# Edits to an antibody Fv against a Streptomyces SnoaL-like enzyme

The surface covered by the binder is assembled from helices, strands and loops, and it mixes aromatic and aliphatic side chains with charged ones. It belongs to a putative SnoaL-like aldol condensation-catalyzing enzyme from Streptomyces. The binder is an antibody Fv, made of a heavy and a light variable domain.

Target sequence: MSTPEQNRELVLTAFDTLFGKRDYEAAQEFWSEDYRQHSRHIPPGREGLFDLVRALPATLRYDNQLAVAEGDYVMLYGRYSGTGDAAAVVADVVHVENGRLTEHWDVWEDEASRAESASGLPMFGDHFPPDRAG

Starting design: VH: EVQLVESGGGLVQPGGSLKLSCAASGFTLSDYWMNWVRQAPGKGLEWVARITSKSSGYDTYYADSVKDRFTISRDDSKNTAYLQMNNLKTEDTAVYYCAREVYEDGGVEIYWGQGTLVTVSS VL: QTVVTQEPSLTVSPGGTVTLTCGSSTGSSFILALANWVQQKPGQAPRGLIGSASNKFSGTPARFSGSLLGGKAALTLSGVQPEDEAEYYCLLPGAVDLVFGGGTKLTVL

The predicted pose of the binder on its target:
């Protein structure tokens, strides 16, 4: 039986393994074979997720700003960059069972530049990205 | 080399049925996601249906316009995908292409067949 | 749901340079990183040119290049040849479907 803190550490390690290291052989030990996702952008199943990541540029990077766990769920606030013009700021919710990631939801938003920001404060970290080329 | 050859098209009356085949060579069909895409005369490309790979569980998906009338399937032992089309309508008139969807390091690639014409006309 | 938008037509002189664009109604730069460019000449089957925004398929002429620019995917032809006259589709792989743009008719005059 895993604690919320153990679940949090597991999910962060899984995300680094897949999105950081792109080690698909190792990553399949973190994602369950019956893994499901509710993302509007990710094809079904564990293989759909891994296929999506394989298709993205080698410069893909994930940075985590916050990860919190409650019971068997972990919620992450992070940034996916290195795929092109603008990074994505993403809230990920992950369910953990038996030491593996079993289910996932997300919400995505393109990272706002200073010119796009109504508040004048960045969506992620302490700095705005550069304005988009137009 | 990778080849996809569609067959089974023809002339059919509204309400009729046809079964299209997509014979694959140069690759193992079970490893890949397969799609049917159609193009009505003088129109653009329209996605019709998808079936996922063996490792992805053979899940199927359909465009709303064909849902409950069309069934995509595959027979990996024959290296062939199929599209069963029932209750055909005149708006189903199109050239039907099968397309292999490949996810690999740094890319998604789509490979196309030559197409087979389906004409639905009274 | 997702709508893919392309210029309906463009004209270029032989030897010239032209850029075709592909926009997504979602506006997400992440999905545009998966963009594919497909060429279709009259009476022929579609032919893939570029995958995942910038990766050339085997056999794609060097004059074709793909990029992401200003929140859109872009296909640039440098040194256009008469045989490049065709319709060009942008295609975005979705979670359960493939989403096609309306196509750009490129005329070489």
């Amino acid at each position: 039986m895993s604690t919320p803190e153990q679940n949090r550490e597991l999910v962060l390690t899984a995300f680094d393994t897949l999105f950081g290291k792109r080690d698909y052989e190792a990553a399949q030990e973190f994602w369950s074979e019956d893994y499901r996702q509710h993302s509007r952008h990710i094809p079904p199943g564990r293989e759909g997720l891994f296929d999506l990541v394989r298709a993205l540029p080698a410069t893909l990077r994930y940075d985590n700003q916050l990860a919190v766990a409650e019971g068997d769920y972990v919620m992450l606030y992070g940034r996916y960059s290195g795929t092109g013009d603008a990074a994505a700021v993403v809230a990920d919710v992950v369910h953990v069972e038996n030491g593996r990631l079993t289910e996932h939801w997300d919400v995505w938003e393109d990272e706002a530049s200073r010119a796009e920001s109504a508040s004048g404060l960045p969506m992620f970290g302490d700095h705005f990205p550069p304005d988009r080329a137009g | 080399e990778v080849q996809l050859v569609e067959s089974g098209g023809g002339l059919v009356q509204p309400g009729g049925s046809l079964k299209l085949s997509c014979a694959a060579s140069g690759f193992t069909l079970s490893d890949y996601w397969m799609n049917w895409v159609r193009q009505a005369p003088g129109k653009g490309l329209e996605w019709v249906a998808r079936i996922t790979s063996k490792s992805s569980g053979y899940d199927t998906y359909y465009a709303d316009s064909v849902k409950d009338r069309f069934t995509i399937s595959r027979d990996d032992s024959k290296n062939t995908a199929y599209l069963q089309m029932n209750n055909l309508k005149t708006e189903d008139t199109a050239v039907y292409y099968c397309a292999r969807e490949v996810y690999e390091d740094g890319g998604v690639e789509i490979y196309w067949g030559q197409g087979t014409l389906v004409t639905v006309s009274s | 749901q997702t709508v893919v938008t392309q210029e309906p037509s463009l004209t270029v002189s032989p030897g010239g340079t032209v850029t075709l664009t592909c926009g997504s109604s979602t506006g997400s730069s992440f999905i545009l990183a998966l963009a594919n460019w497909v060429q279709q000449k009259p009476g022929q089957a579609p032919r893939g040119l570029i995958g995942s925004a910038s990766n050339k398929f085997s056999g794609t002429p060097a004059r074709f290049s793909g990029s992401l620019l200003g929140g859109k995917a872009a296909l640039t032809l440098s040194g256009v040849q008469p045989e490049d006259e065709a319709e060009y589709y942008c295609l975005l792989p979705g979670a359960v479907d493939l989403v096609f743009g309306g196509g750009t008719k490129l005329t070489v005059l």

All structures and outcomes described here are computed predictions, and none has been tested in the laboratory. Residues are numbered sequentially along each chain, not by an antibody numbering scheme. Binder residues are marked heavy or light, and all others belong to the target. Each mutant is made from, and compared with, the current lead, meaning the best design up to that point.

## 1. Light Ile31 to Phe

Light Ile31 lies in CDR-L1 and has no assignable contacts, because the starting design cannot be placed reliably on the target. With Phe here, computed binding goes up sharply, and the mutant becomes the current lead. The new ring rests against target His41, Leu52 and Trp108. A flat, nonpolar ring probably fits among these side chains better than the smaller, branched Ile.

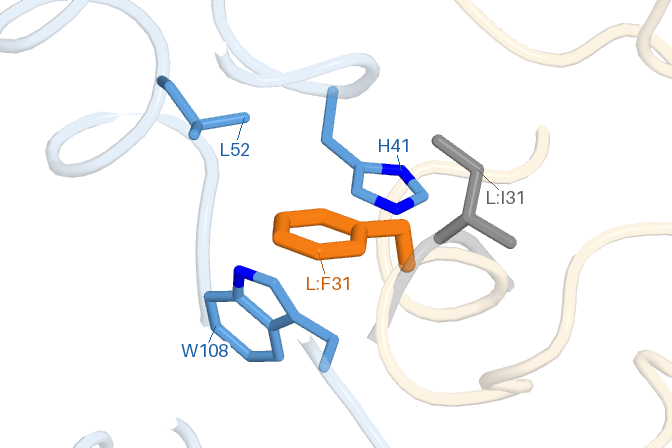
Light Ile31 to Phe is shown with the old side chain in gray, the new one in orange, and target His41, Leu52 and Trp108 in blue. Here and below, any dashes link polar atoms that lie close in one sampled model; the text follows the consensus of the predictions, so the two can differ.

## 2. Light Phe31 to Gln

This edit puts a polar amide in place of the ring that touches target His41, Leu52 and Trp108. It is predicted to destabilize the complex severely and is not kept. Light Gln31 finds no lasting partner. Nearby, light Ser28 leaves Trp108 and Asp110, and light Phe30 leaves Ala88, although light Ser29 gains a hydrogen bond to the Ala86 backbone. The ring thus appears both to cover a hydrophobic patch and to position its loop.

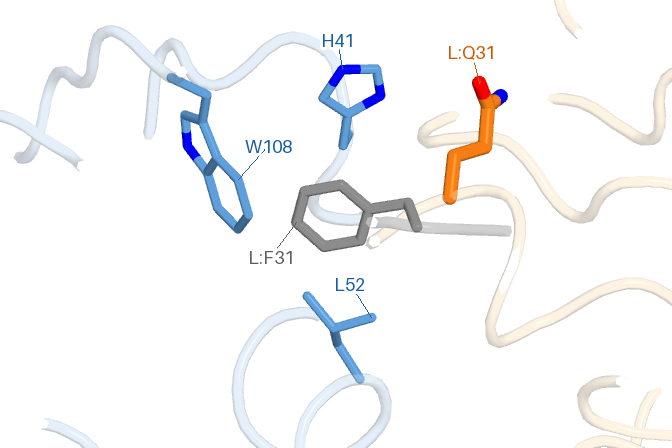
Light Phe31 to Gln is shown beside target His41, Leu52 and Trp108.

## 3. Heavy Glu104 to Trp and light Leu34 to Lys

Heavy Glu104 in CDR-H3 only grazes target Arg54 and Ala55, while light Leu34 in CDR-L1 lies against Leu52, Ala55 and Leu56. Together the edits are predicted to be very harmful, and the current lead stands. The mutant has no dependable binding mode. Burying a Lys charge among aliphatic side chains is a plausible cause, but the bulky Trp may also contribute.

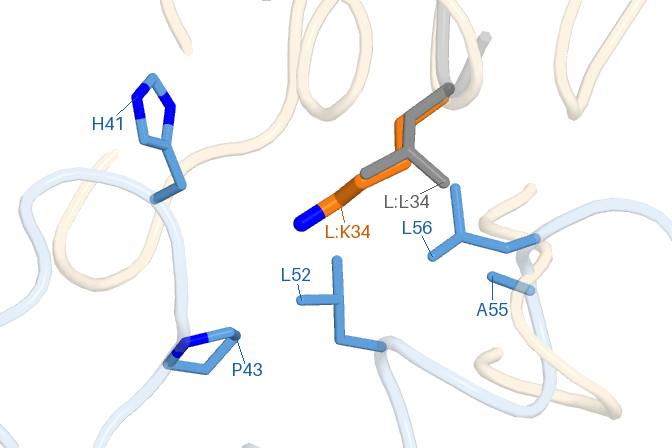
Light Leu34 to Lys is overlaid on the current lead's pose, near target Leu52, Ala55 and Leu56.

## 4. Light Phe30 to Trp and light Phe31 to Tyr

In CDR-L1, light Phe30 sits in a pocket formed by target Leu56, Leu60, Tyr80, Thr83, Ala88 and Trp108, and light Phe31 meets His41, Leu52 and Trp108. Computed binding goes down steeply when both are enlarged, so neither edit is retained. The Fv can no longer be placed with confidence. There may be too little room for an indole or no partner for a buried hydroxyl, and this mutant cannot separate the two.

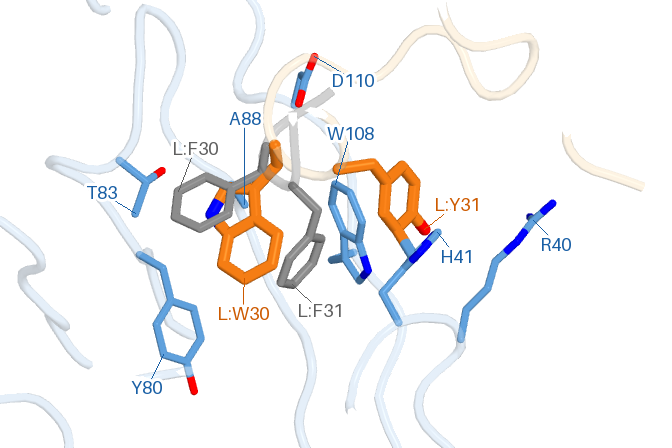
Light Phe30 to Trp and light Phe31 to Tyr are shown with target residues including His41, Tyr80, Thr83 and Trp108.

## 5. Heavy Ser55 to Lys and heavy Glu109 to Tyr

Heavy Ser55 in CDR-H2 just reaches target Glu47, and heavy Glu109 in CDR-H3 has no persistent target contact. The pair is predicted to improve binding, and both edits enter the current lead. Heavy Lys55 lies against Glu47, whereas heavy Tyr109 still has no regular partner on the target. A long, positive side chain beside an acid offers the simplest explanation, though an indirect effect of the Tyr is not excluded.

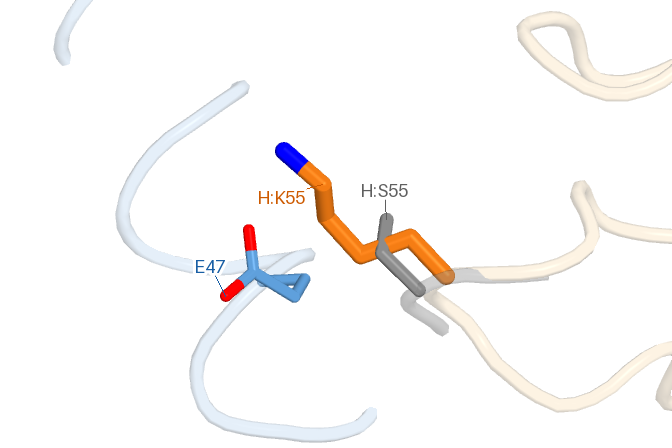
Heavy Ser55 to Lys is shown next to target Glu47.

## 6. Light Ser29 to Tyr and light Phe30 to Val

Light Ser29 in CDR-L1 hydrogen-bonds to target Asp110 through both backbone and side chain. Light Phe30 fills its pocket, where it now also touches Ser81. The edits are predicted to impair binding greatly and are dropped. No trustworthy pose emerges. Tyr may crowd the loop, Val may leave much of the pocket empty, or both.

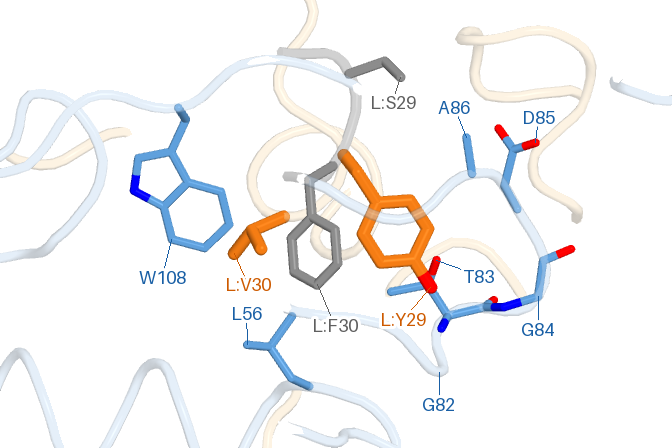
Light Ser29 to Tyr and light Phe30 to Val are overlaid on the current lead's pose, with target Leu56, Trp108 and the stretch from Gly82 to Ala86.

## 7. Light Ser29 to Met and light Ser52 to Thr

Both serines form hydrogen bonds: light Ser29 with target Asp110, and light Ser52, in CDR-L2, with the Ala55 backbone. Computed binding goes down by a wide margin, leaving the current lead unchanged. Light Met29 keeps the backbone bond and leans on Asp110 and Arg132, but the side-chain bond is gone, and light Thr52 only brushes Ala55. Light Thr26 also leaves His41, and light Ser28 leaves target Trp108 and Glu109. The added packing seems a poor exchange for well-placed hydroxyls.

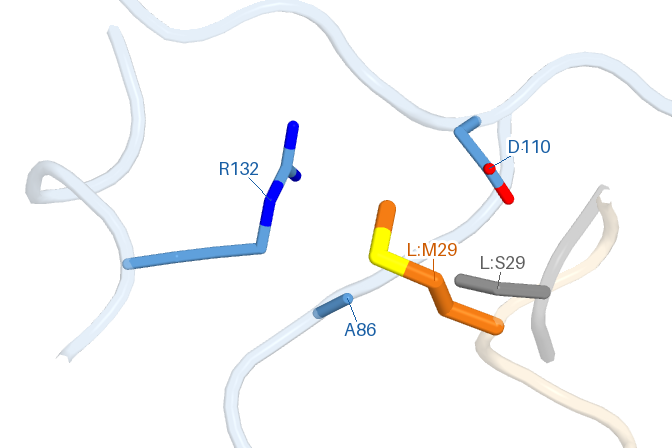
Light Ser29 to Met is shown with target Ala86, Asp110 and Arg132.

## 8. Heavy Val108 to Glu and light Phe30 to Leu

Heavy Val108 in CDR-H3 rests on target Ala55, and light Phe30 spans its pocket from Leu60 to Trp108. This mutant is predicted to destabilize the complex strongly and is set aside. Heavy Glu108 scarcely reaches Ala55, and light Leu30 loses Leu60 and Ser81. Light Ser28 gives up its contact with target Glu109 and its bond to Asp110. Both edits reduce nonpolar contact, so either could be responsible.

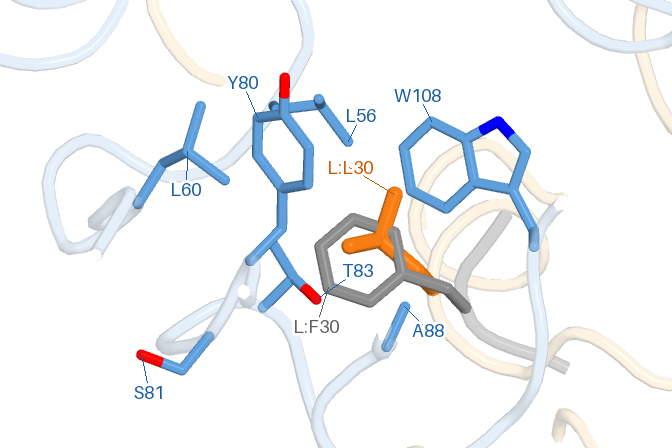
Light Phe30 to Leu is shown among target Leu56, Leu60, Tyr80, Ser81, Thr83, Ala88 and Trp108.

## 9. Light Ser29 to Asn and light Ser52 to Phe

Here an amide and a ring replace the serines bonded to target Asp110 and the Ala55 backbone, respectively. The combination is predicted to be highly harmful and is not carried forward. Light Asn29 preserves the bonds to Asp110, while light Phe52 trades the Ala55 bond for contact with Pro57. Heavy Asp105 gains a backbone bond with Arg54 and light Phe30 reaches Ala87, but heavy Val108 leaves Ala55 and light Ser28 leaves target Trp108 and Glu109. As in mutant 7, larger side chains at these positions may displace their neighbors.

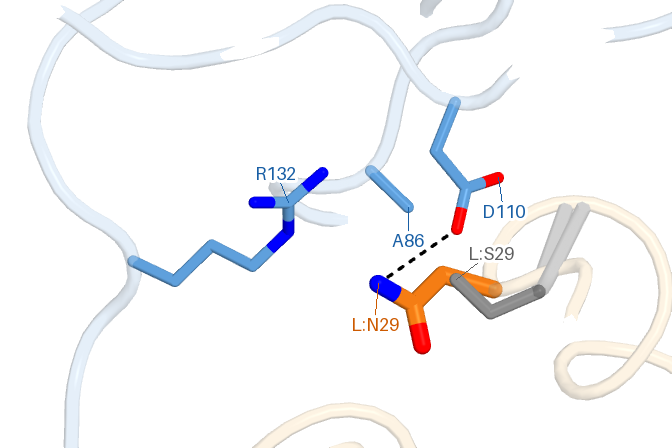
Light Ser29 to Asn is shown with target Ala86, Asp110 and Arg132.

## 10. Heavy Gly106 to Asn and light Phe30 to His

Heavy Gly106 in CDR-H3 pairs its backbone with that of target Arg54, and light Phe30 occupies the pocket lined by Leu56 and Leu60. Computed binding goes down markedly, and the current lead is retained. Heavy Asn106 keeps the Arg54 bond and adds one to the Ala58 backbone, light His30 bonds to Thr83, and light Gly70 bonds to Asp85. However, light His30 loses Leu56, Leu60 and Ser81, light Leu68 loses Asp85, and light Ser28 loses target Glu109. Extra hydrogen bonds apparently do not make up for the lost packing.

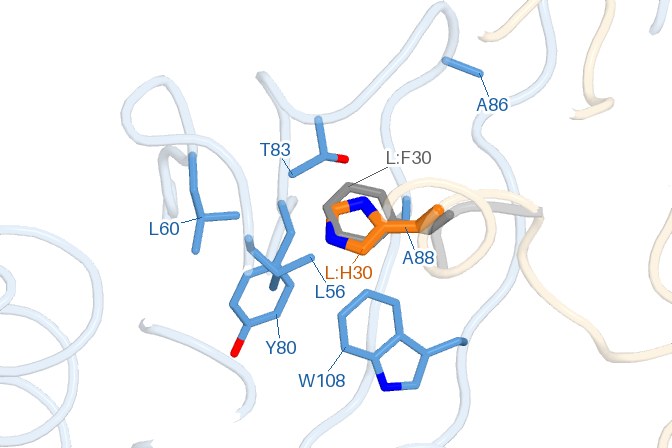
Light Phe30 to His is shown with target residues including Leu56, Leu60, Tyr80, Thr83 and Trp108.

## 11. Heavy Glu104 to Arg and light Phe30 to Leu

The charge is reversed at heavy Glu104, which skims target Arg54 and Ala55, and Leu replaces the pocket-filling ring of light Phe30. The mutant is predicted to impair binding severely and is discarded. Heavy Arg104 stays marginal, and light Leu30 misses Leu56, Leu60 and Ser81. Light Ala33 gains Pro57, while light Ser28 loses target Glu109. An underfilled pocket is a likely cause, perhaps compounded by positive charge near Arg54.

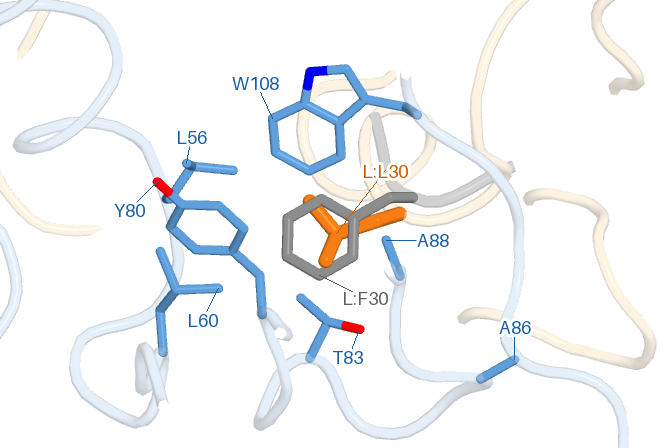
Light Phe30 to Leu is shown with target residues including Leu56, Leu60, Tyr80 and Trp108.

## 12. Heavy Gly106 to Asp and light Phe30 to Leu

The same pocket edit now accompanies an acid at heavy Gly106, the backbone partner of target Arg54. Computed binding goes down, though less than in the other mutants with this Leu, and the current lead holds. Heavy Asp106 loses the backbone bond and only grazes Arg54 and Ala55. Light Leu30 again misses Leu56, Leu60 and Ser81, and light Ser28 loses target Glu109. The contacts do not explain the smaller penalty.

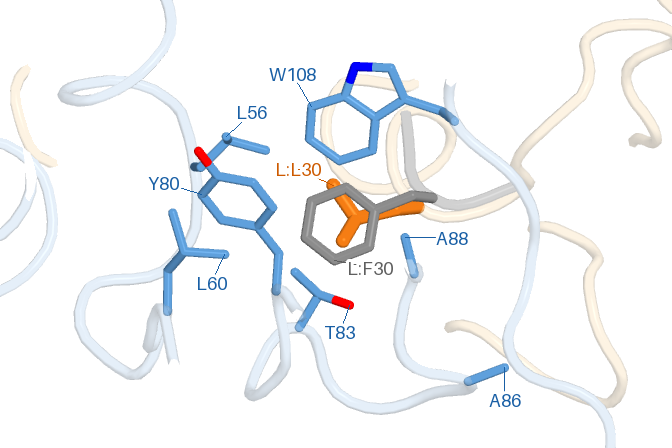
Light Phe30 to Leu is shown amid target Leu56, Leu60, Tyr80, Thr83, Ala86, Ala88 and Trp108.

## 13. Heavy Trp33 to Ile and heavy Tyr103 to Ile

Heavy Trp33 in CDR-H1 touches target Pro43, and heavy Tyr103 in CDR-H3 lies over Asp51 and Ala55. Replacing both is predicted to stabilize the complex, and this mutant becomes the current lead. Heavy Ile33 has no lasting contact, but heavy Ile103 keeps Asp51 and Ala55 and adds Arg54. Heavy Asp105 gains a salt bridge with Arg22 and a hydrogen bond to Tyr24, and the backbone bond of heavy Gly107 moves from Ala55 to Arg54. Light Thr26 leaves Arg40 and His41. Smaller side chains may let CDR-H3 settle more favorably, although neither edit is tested alone.

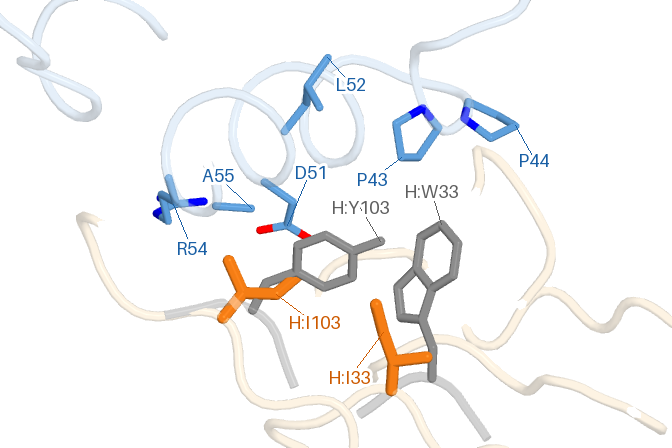
Heavy Trp33 to Ile and heavy Tyr103 to Ile are shown with target Pro43, Pro44, Asp51, Leu52, Arg54 and Ala55.

## 14. Heavy Gly106 to Trp and light Ser28 to Ile

Heavy Gly106 bonds to the backbone of target Arg54, while light Ser28 in CDR-L1 touches Trp108 and hydrogen-bonds to Asp110. The edits are predicted to be harmful and are not adopted. Heavy Trp106 keeps the backbone bond and spreads over Arg22, Pro57 and Ala58. Light Ile28 touches target Trp108 and Glu109 but lacks the Asp110 bond. Light Phe30 gains Ser81 and light Ala53 gains Pro57, yet heavy Asp105 loses Arg22 and Tyr24, and light Leu68 loses Asp85. The lost polar interactions probably outweigh the added surface.

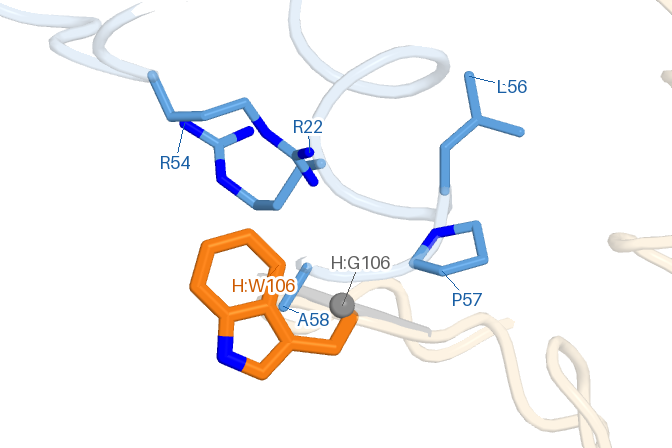
Heavy Gly106 to Trp is shown with target Arg22, Arg54, Leu56, Pro57 and Ala58.

## The resulting design and the target's preferences

Mutant 13 is the best design overall, with computed binding far above that of the start. It carries light Ile31 to Phe, heavy Ser55 to Lys, heavy Glu109 to Tyr, heavy Trp33 to Ile and heavy Tyr103 to Ile. Its interface is predicted with confidence.

Final design: VH: EVQLVESGGGLVQPGGSLKLSCAASGFTLSDYIMNWVRQAPGKGLEWVARITSKKSGYDTYYADSVKDRFTISRDDSKNTAYLQMNNLKTEDTAVYYCAREVIEDGGVYIYWGQGTLVTVSS VL: QTVVTQEPSLTVSPGGTVTLTCGSSTGSSFFLALANWVQQKPGQAPRGLIGSASNKFSGTPARFSGSLLGGKAALTLSGVQPEDEAEYYCLLPGAVDLVFGGGTKLTVL

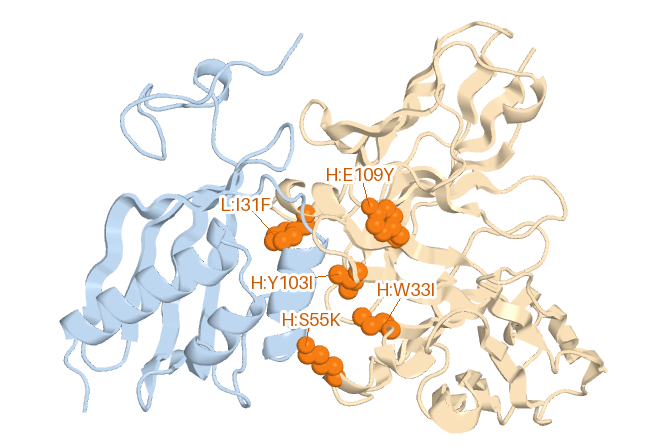
The whole final complex is shown with the target in pale blue, the binder in pale orange, and side chains that differ from the start as orange spheres.

The predictions favor a hydrophobic center supplied by CDR-L1. Light Phe31, the only residue tested by single edits, covers target His41, Leu52 and Trp108. Light Phe30 fills the pocket between Leu56, Leu60, Tyr80 and Trp108, and light Leu34 covers Leu52, Ala55 and Leu56.

Around this center, they favor small residues that form hydrogen bonds: light Ser28 and light Ser29 at Asp110, light Ser52 at the Ala55 backbone, and heavy Gly106 and heavy Gly107 at the Arg54 backbone. Compact nonpolar side chains, heavy Ile103 and heavy Val108, lie over Ala55. Complementary charges complete the rim, where heavy Asp105 forms a salt bridge with Arg22 and heavy Lys55 forms one with Glu47, despite lying near the like charge of Arg54.

The predictions disfavor mutants that shrink, enlarge or add polarity to the central phenylalanines, put charge against the aliphatic patch, or exchange the bonded serines for bulkier residues. Most of this evidence comes from paired edits, so the share of each is uncertain. Across the series, new peripheral contacts do not rescue computed binding when the central packing or these hydrogen bonds are lost.